# A nanobody against a clostridial CobW/HypB/UreG domain

The target was a CobW/HypB/UreG nucleotide-binding domain-containing protein from Clostridium.

Target sequence: MRADLEIVCGFIEAGKTAFINALNELTKIKDEDTFIILTEDGHSKIEENSKEYKVIYFNDDISLIASKIKVAICQYKPYKIIIEYNGTYTMEEFYKTYAETLNKYCRLKCVYYIINGRTFLYYFKNLSELFIPYIENSNLILINNCKEITNKEIDEIYHIISSINYSGHILFSDDNSAILNELRKSNLFLNNKYRKIKMNFRKRFN

Starting nanobody, numbered sequentially along the chain: QVQLVESGGGLVQPGRSLRLSCAASGYDIRYGDMAWYRQAPGKQRELVASIVGENYTRYADSVKGRFTISRDNGKNTVYLQMNSLKPEDTAVYYCNVGAEEYWGQGTQVTVSS

In silico complex, binder last:
């Protein structure tokens, strides 16, 4: 009855679109899947090879995102909705809106956080408060673009993230092209309907 | 007191296989980078293979497709399976954890006819 809602977070150039494409490949059902993409400044797009899903662009006040999601649910009756969230609005603002209006129409199933491995250590050391809420509240964190960083940097990233999020899954990928294979190897996406990722919405967001 | 004990080295003929083991104590291998390095006489120590997180592995180009790093969390042990060994693989092999922080004493691998 209620659609599944999944959120893909990350800064620009972290690989959110590549992750969404890989996720859809692993979890798609031959029935229609409708998919909502939120683009704050028009910089994030689903690539042409993703024509199998409905794309909706949103660049308004966060208070209006709930009505947009509700309209999409009523019109398309999707199995799943994926929001690409680039961080212009806080996750706390989104979770308030979800708790107040959306939870009757969809179930928040999973939060993914995509991190650019090339830049994370620099930005985290200077601006950690921007990252911590996303790290803490994500079910799966993917560190992308790791081909270009050292084992020491990878180890440091792993320790930072695991010290903040004890229950989430942490994966690494060389680049956008390796994401699908890394997700497949994780065994977190077994069969279309059965996933091992803990997919509950905890009250800690409220 | 972190201790790393390597084993499994030896003298083998080209084309044969060896499996190196590194048993760790005082360090939980689930929560860090584990790696094998090697040092041939007169050469600098070089990364051979590493594993971090669940299954993210890296290999030196010279060993890709021949060597496999793995671990057994229940035994707190890291392995290096070395297949199709070549004379240029001759070196002392070192277990490393913590991204160059803790080292074992090394185990000699010699590949010669």
């Amino acid at each position: 009855m209620r659609a599944d809602l999944e959120i893909v977070c990350g800064f620009i150039e972290a690989g959110k679109t590549a992750f969404i494409n890989a996720l859809n490949e692993l979890t798609k059902i031959k029935d229609e899947d409708t998919f909502i993409i939120l683009t704050e400044d028009g910089h994030s797009k689903i690539e042409e090879n993703s024509k199998e899903y409905k794309v909706i662009y949103f660049n308004d006040d966060i208070s209006l995102i709930a009505s947009k999601i509700k309209v999409a649910i009523c019109q398309y009756k999707p199995y799943k909705i994926i929001i690409e969230y680039n961080g212009t609005y806080t996750m706390e603002e989104f979770y308030k809106t979800y708790a107040e209006t959306l939870n009757k129409y969809c179930r928040l199933k999973c939060v993914y956080y995509i991190i650019n491995g090339r830049t994370f250590l620099y930005y985290f050391k200077n601006l950690s408060e921007l990252f911590i809420p996303y790290i803490e509240n994500s079910n799966l964190i993917l560190i992308n673009n790791c081909k270009e960083i050292t084992n020491k940097e990878i180890d440091e990233i792993y320790h930072i993230i695991s010290s903040i999020n004890y229950s989430g899954h942490i994966l690494f990928s060389d680049d956008n092209s390796a994401i699908l294979n890394e997700l497949r190897k994780s065994n977190l996406f077994l069969n279309n309907k059965y996933r091992k990722i803990k997919m509950n919405f905890r009250k800690r967001f409220n | 007191q972190v201790q790393l004990v390597e084993s499994g080295g030896g003298l083998v003929q080209p084309g044969r296989s060896l499996r190196l083991s590194c048993a760790a104590s005082g360090y939980d291998i689930r929560y860090g980078d584990m790696a094998w390095y090697r040092q041939a006489p007169g050469k600098q120590r070089e990364l051979v293979a590493s594993i971090v997180g669940e299954n993210y592995t890296r290999y030196a180009d010279s060993v890709k497709g021949r060597f496999t790093i793995s671990r057994d969390n229940g035994k707190n042990t890291v392995y290096l399976q070395m297949n199709s060994l070549k004379p240029e693989d001759t070196a002392v092999y070192y277990c490393n954890v913590g991204a160059e922080e803790y080292w074992g004493q090394g185990t000699q691998v010699t590949v010669s006819s």

All structures and binding outcomes described here came from computation, and none was measured.

## The CDR loops along the target helix

The first candidate, p.Gly32Arg + p.Ser50His + p.Tyr56Glu + p.Arg58Val, ranked lower than the starting design. In the original binder, Ser50 and Arg58 hydrogen-bonded to the target's Asn151, Tyr56 to its Asp174, and Gly32 lay at the edge of the interface. The variant could not be placed reliably. Lost hydrogen bonds and a new acid near Asp174 were plausible causes, but their effects could not be separated.

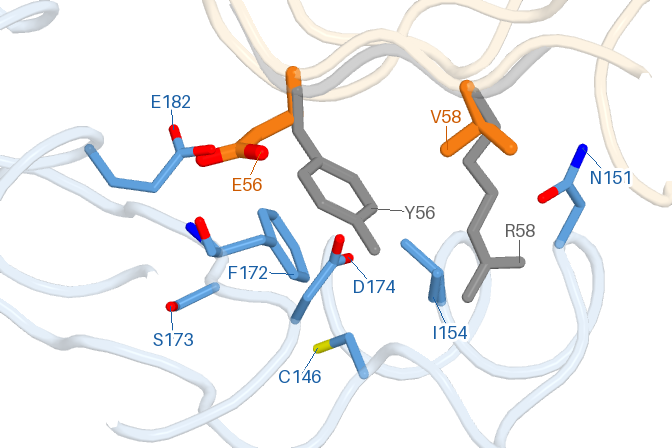
Mutations p.Tyr56Glu and p.Arg58Val are laid onto the earlier pose near target Asn151, Phe172 and Asp174, with old side chains gray, new ones orange and target residues blue. Throughout, dashed lines are the polar contacts of just the one model drawn; the text counts only contacts that most of the models share.

With p.Asp33Tyr + p.Asn55Ser, predicted binding was much stronger. In CDR1, Asp33 had rested against the target's Asp155, an acid beside an acid. Tyr33 lay against both Asp155 and Asn151 and hydrogen-bonded to the latter, while Ser50 lost its bond there. In CDR2, Asn55 had only grazed target Lys185, whereas Ser55 rested against it and formed a backbone hydrogen bond. The binder's Glu54 also paired backbones with target Ile170. Charge relief and a better-seated CDR2 may both have contributed, and this became the running best.

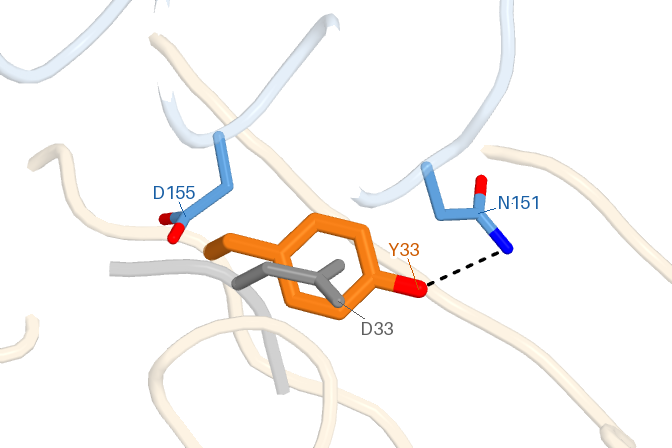
Mutation p.Asp33Tyr is shown with target Asn151 and Asp155.

Predicted affinity fell sharply with p.Tyr56Arg + p.Arg58Thr. The binder's Tyr56 had covered target Ile154, Phe172, Ser173 and Asp174, while Arg58 reached Asn151 and the backbone of Cys146 and Ile149. No dependable pose emerged. Arginine might complement Asp174 but lacks an aromatic ring, and threonine was probably too short to reach the target's loop.

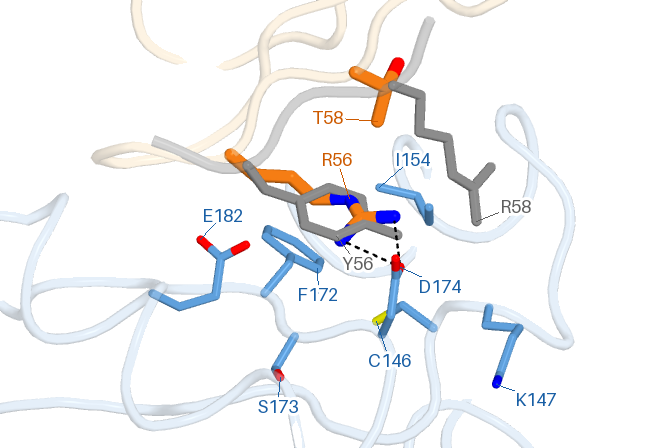
Mutations p.Tyr56Arg and p.Arg58Thr are shown near target Cys146, Phe172 and Asp174.

The combination p.Tyr27Phe + p.Tyr31Lys + p.Tyr33Trp + p.Val52Ile weakened the modelled interaction. Trp33 stayed against the target's Asn151 and Asp155 but lacked the tyrosine's hydrogen bond. Lys31 gave up the contact with target Tyr158, and Phe27 lost a faint one with His159. Ile52, though larger than valine, kept target Ile154 while losing Tyr158 and Phe172. The Glu54 backbone pairing also disappeared, suggesting that extra bulk had unseated CDR2.

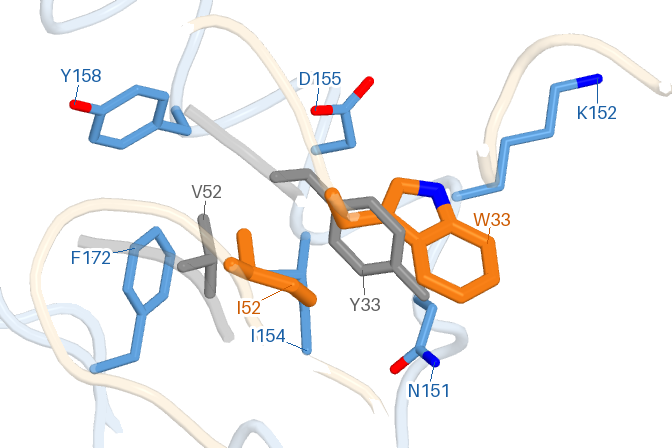
Mutations p.Val52Ile and p.Tyr33Trp are shown with target Asn151, Ile154, Tyr158 and Phe172.

The pair p.Thr57Pro + p.Gly98Ala was computed to be strongly unfavorable. Ala98 in CDR3 brushed the target's Asp155 just as glycine had, and Pro57 lost a marginal contact with Lys185. Nearby, the binder's Tyr56 and Arg58 gained some packing, but Arg58 lost its bond to target Cys146, and Ser55 and Tyr56 no longer nestled against Lys185 and Asp174, respectively. Proline's rigid backbone may have distorted this stretch.

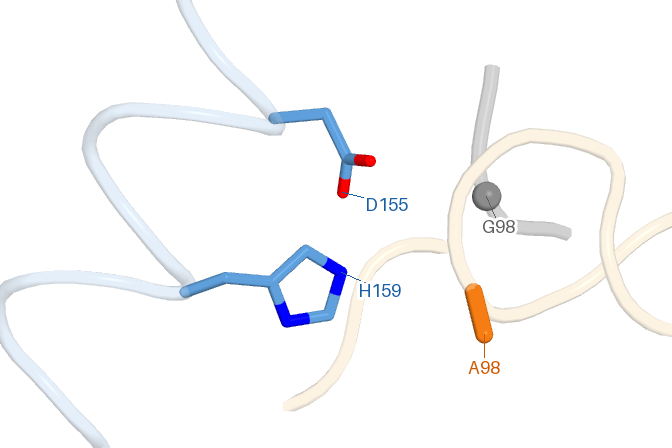
Mutation p.Gly98Ala is shown with target Asp155 and His159.

## CDR2 and the neighboring strand and loops

On its own, p.Tyr56Asn made predicted binding much weaker. The tyrosine had spread over the target's Ile154 and Phe172 and hydrogen-bonded to Asp174, and without it the complex could not be modelled with confidence. Asparagine can also form hydrogen bonds, so the loss probably reflected the ring's reach and nonpolar surface.

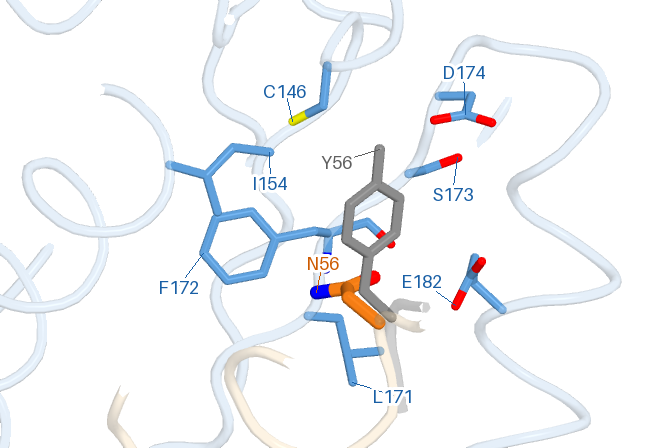
Mutation p.Tyr56Asn is laid onto the earlier pose near target Ile154, Phe172 and Asp174.

Next, p.Arg58Met + p.Gly98Tyr ranked far below the running best, and its pose was uncertain. Methionine is long and flexible like arginine, but cannot donate hydrogen bonds to the target's Asn151 or the backbone of Cys146 and Ile149. Tyrosine may also have crowded position 98, where glycine had only skimmed target Asp155.

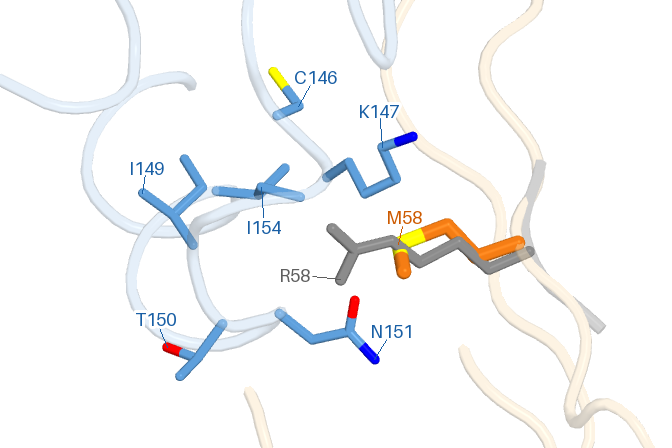
Mutation p.Arg58Met is shown with target Cys146, Ile149 and Asn151.

Predicted affinity rose with the single mutation p.Ser50Gly. Ser50 had retained only a glancing contact with the target's Asn151, and glycine made no lasting contact. Instead, the binder's Tyr33 gained contact with target Ile154 and Ala99 with Asn151, while Tyr56 lost Ile154. Removing the side chain may have let its neighbors settle against the helix. This candidate became the running best.

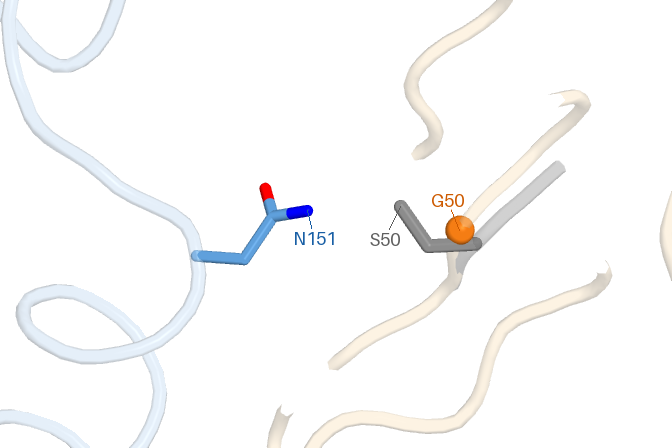
Mutation p.Ser50Gly is shown with target Asn151.

For p.Tyr31Leu + p.Gly53Ile + p.Ser55Asn + p.Thr57Val, the modelled interaction was far weaker, leaving no trustworthy pose. Previously, the binder's Tyr31 had a backbone bond to target His159, and Ser55 and, more loosely, Thr57 met Lys185. Gly53 had lain just within reach of target Tyr158, Ile170 and Phe172. A branched side chain may not have fitted there, and Asn55 undid part of an earlier favorable pair.

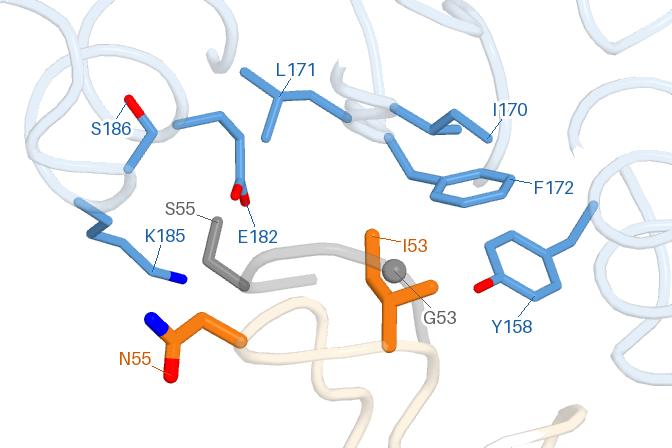
Mutations p.Gly53Ile and p.Ser55Asn are shown near target Tyr158, Ile170, Phe172 and Lys185.

The candidate p.Gly53Asn + p.Tyr56Glu also ranked much lower, with its placement unresolved. Glutamate removed the ring that had rested on the target's Phe172 and put a negative charge where tyrosine had bonded to Asp174. That could have sufficed, so little was learned about asparagine at position 53.

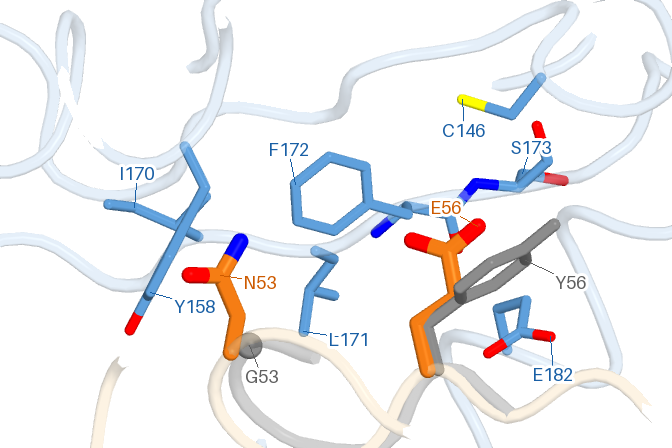
Mutations p.Tyr56Glu and p.Gly53Asn are laid onto the earlier pose near target Tyr158, Ile170 and Phe172.

## The surface around target Asp155 and Tyr158

Combining p.Tyr27Leu + p.Tyr31Trp + p.Gly53Leu + p.Ala99Glu lowered predicted affinity greatly. The binder's Tyr27 and Tyr31 had met target His159, the former only faintly, and Ala99 had sat against Asn151, Lys152 and Asp155. With no reliable model of the variant, repulsion between Glu99 and Asp155 and crowding by Leu53 remained conjectures.

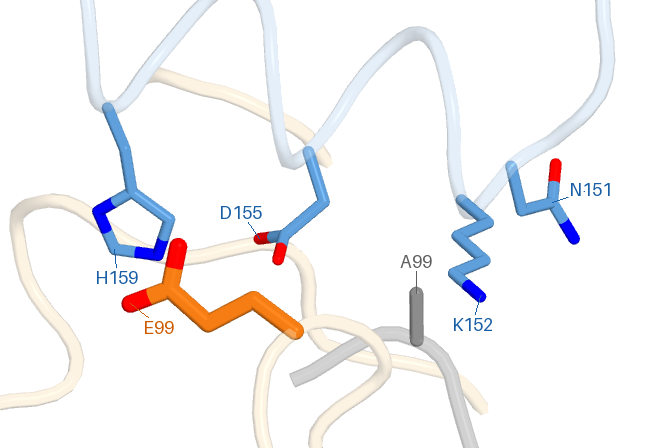
Mutation p.Ala99Glu is laid onto the earlier pose near target Asn151, Lys152 and Asp155.

Predicted binding was far weaker for p.Tyr33Leu + p.Val52His + p.Arg58Lys + p.Gly98Tyr, which yielded no convincing pose. Leucine lacked the hydroxyl that Tyr33 could offer the target's Asn151. Histidine put a polar ring where Val52 had fitted among target Ile154, Tyr158 and Phe172. Lysine kept the charge of Arg58 but not its forked array of hydrogen-bond donors, and Tyr98 again added bulk. Any of these could have mattered.

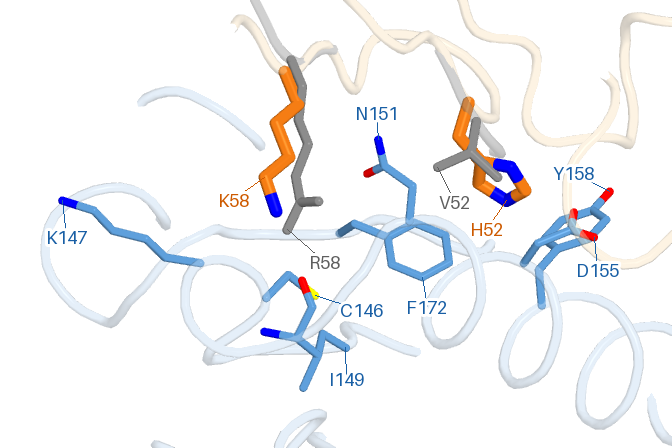
Mutations p.Arg58Lys and p.Val52His are shown with target Cys146, Ile149, Asn151, Tyr158 and Phe172.

The adjacent mutations p.Val52Pro + p.Gly53Glu were computed to be highly unfavorable, and the binder's position became uncertain. Valine and glycine had faced a largely nonpolar target surface that included Tyr158 and Phe172. Proline may have bent CDR2, while glutamate brought size and charge to a site probably suited to neither.

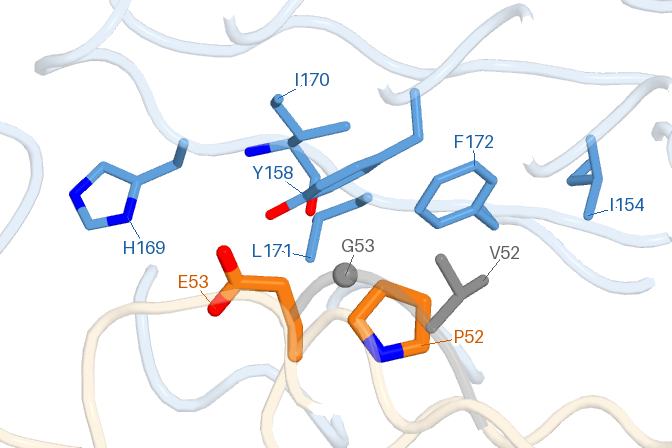
Mutations p.Val52Pro and p.Gly53Glu are shown near target Ile154, Tyr158, Ile170 and Phe172.

With p.Gly32Glu + p.Thr57Ser, predicted affinity dropped steeply. Gly32 had lightly touched the target's Asp155, Tyr158 and His159, whereas Glu32 placed its negative charge close to Asp155. Ser57 kept threonine's slight contact with target Lys185, and the binder's Ser55 even gained a hydrogen bond to Glu182. Repulsion was therefore the likeliest explanation.

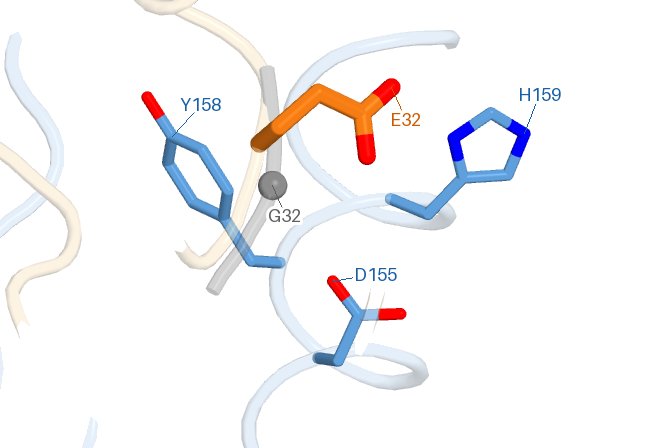
Mutation p.Gly32Glu is shown with target Asp155, Tyr158 and His159.

The set p.Gly53Ala + p.Ser55Glu + p.Arg58Pro + p.Ala99Arg ranked far lower and could not be positioned with confidence. Proline could not supply the hydrogen bonds of Arg58, and Glu55 replaced the small serine against target Lys185. Arg99 might have attracted the target's Asp155, but its site also bordered the positive Lys152. The effect of Ala53 could not be distinguished from the rest.

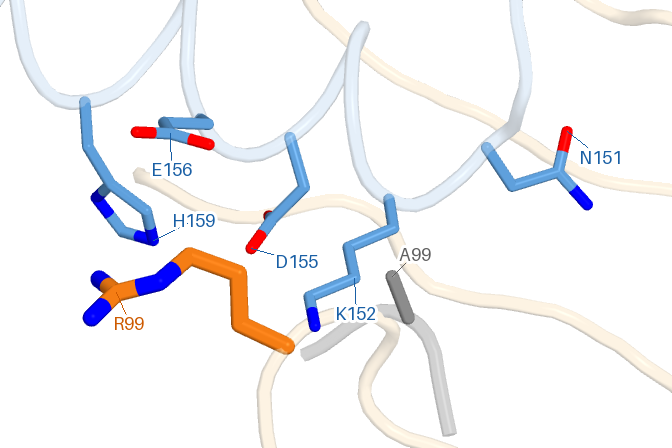
Mutation p.Ala99Arg is laid onto the earlier pose near target Lys152, Asp155 and Glu156.

The modelled interaction became stronger with p.Arg30Ser + p.Tyr31Phe + p.Gly50Ser + p.Ala99Tyr. Tyr99 kept alanine's contacts with the target's Asn151, Lys152 and Asp155 and added a backbone hydrogen bond to Asp155. Ser30 preserved a backbone bond to target Tyr158, while Phe31 lay against that ring in place of the earlier bond to His159. The restored Ser50 just brushed Asn151. Elsewhere, the binder's Glu54 reached target Leu188 and Ser55 bonded to Glu182, although Tyr33 lost its Ile154 contact and its backbone bond to Asp155. No mutation could be credited alone, and all four were kept.

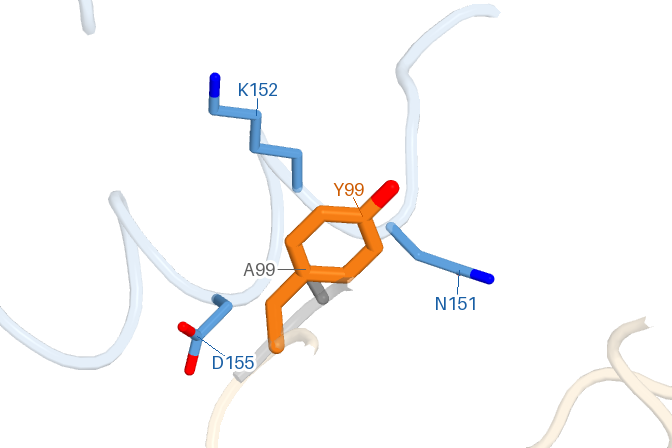
Mutation p.Ala99Tyr is shown with target Asn151, Lys152 and Asp155.

## The interface as a whole

This last candidate was the best overall, with a confidently modelled interface and much stronger predicted binding than the start. It carried p.Arg30Ser + p.Tyr31Phe + p.Asp33Tyr + p.Asn55Ser + p.Ala99Tyr.

Final nanobody: QVQLVESGGGLVQPGRSLRLSCAASGYDISFGYMAWYRQAPGKQRELVASIVGESYTRYADSVKGRFTISRDNGKNTVYLQMNSLKPEDTAVYYCNVGYEEYWGQGTQVTVSS

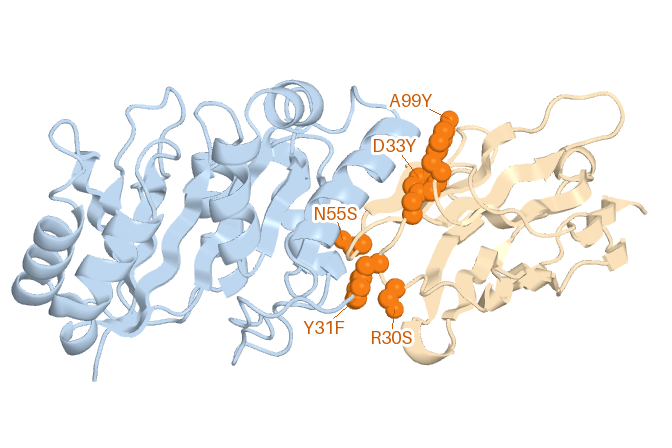
The whole final complex is shown with the target pale blue, the binder pale orange and side chains that differ from the start as orange spheres.

The predictions favored uncharged aromatic residues along the target's helix: binder Tyr33 and Tyr99 at Asn151 and Asp155, and Phe31 at Tyr158. In CDR2, they favored a compact Val52 among target Ile154, Tyr158 and Phe172, Glu54 paired with the strand at Ile170, and a small, polar Ser55 beside Glu182 and Lys185. Tyr56, bridging target Phe172 and Asp174, had the most direct support. Arg58, bonded to target Asn151 and the adjoining loop backbone, also appeared important, though it was never changed alone. Position 50 accommodated either glycine or serine.

The predictions disfavored candidates with acids near the target's Asp155 or Asp174, prolines in CDR2, replacements for Tyr56 or Arg58, or side chains added at the binder's Gly32, Gly53 and Gly98. Most of these warnings came from combined mutations, so they applied more firmly to the combinations than to any single residue.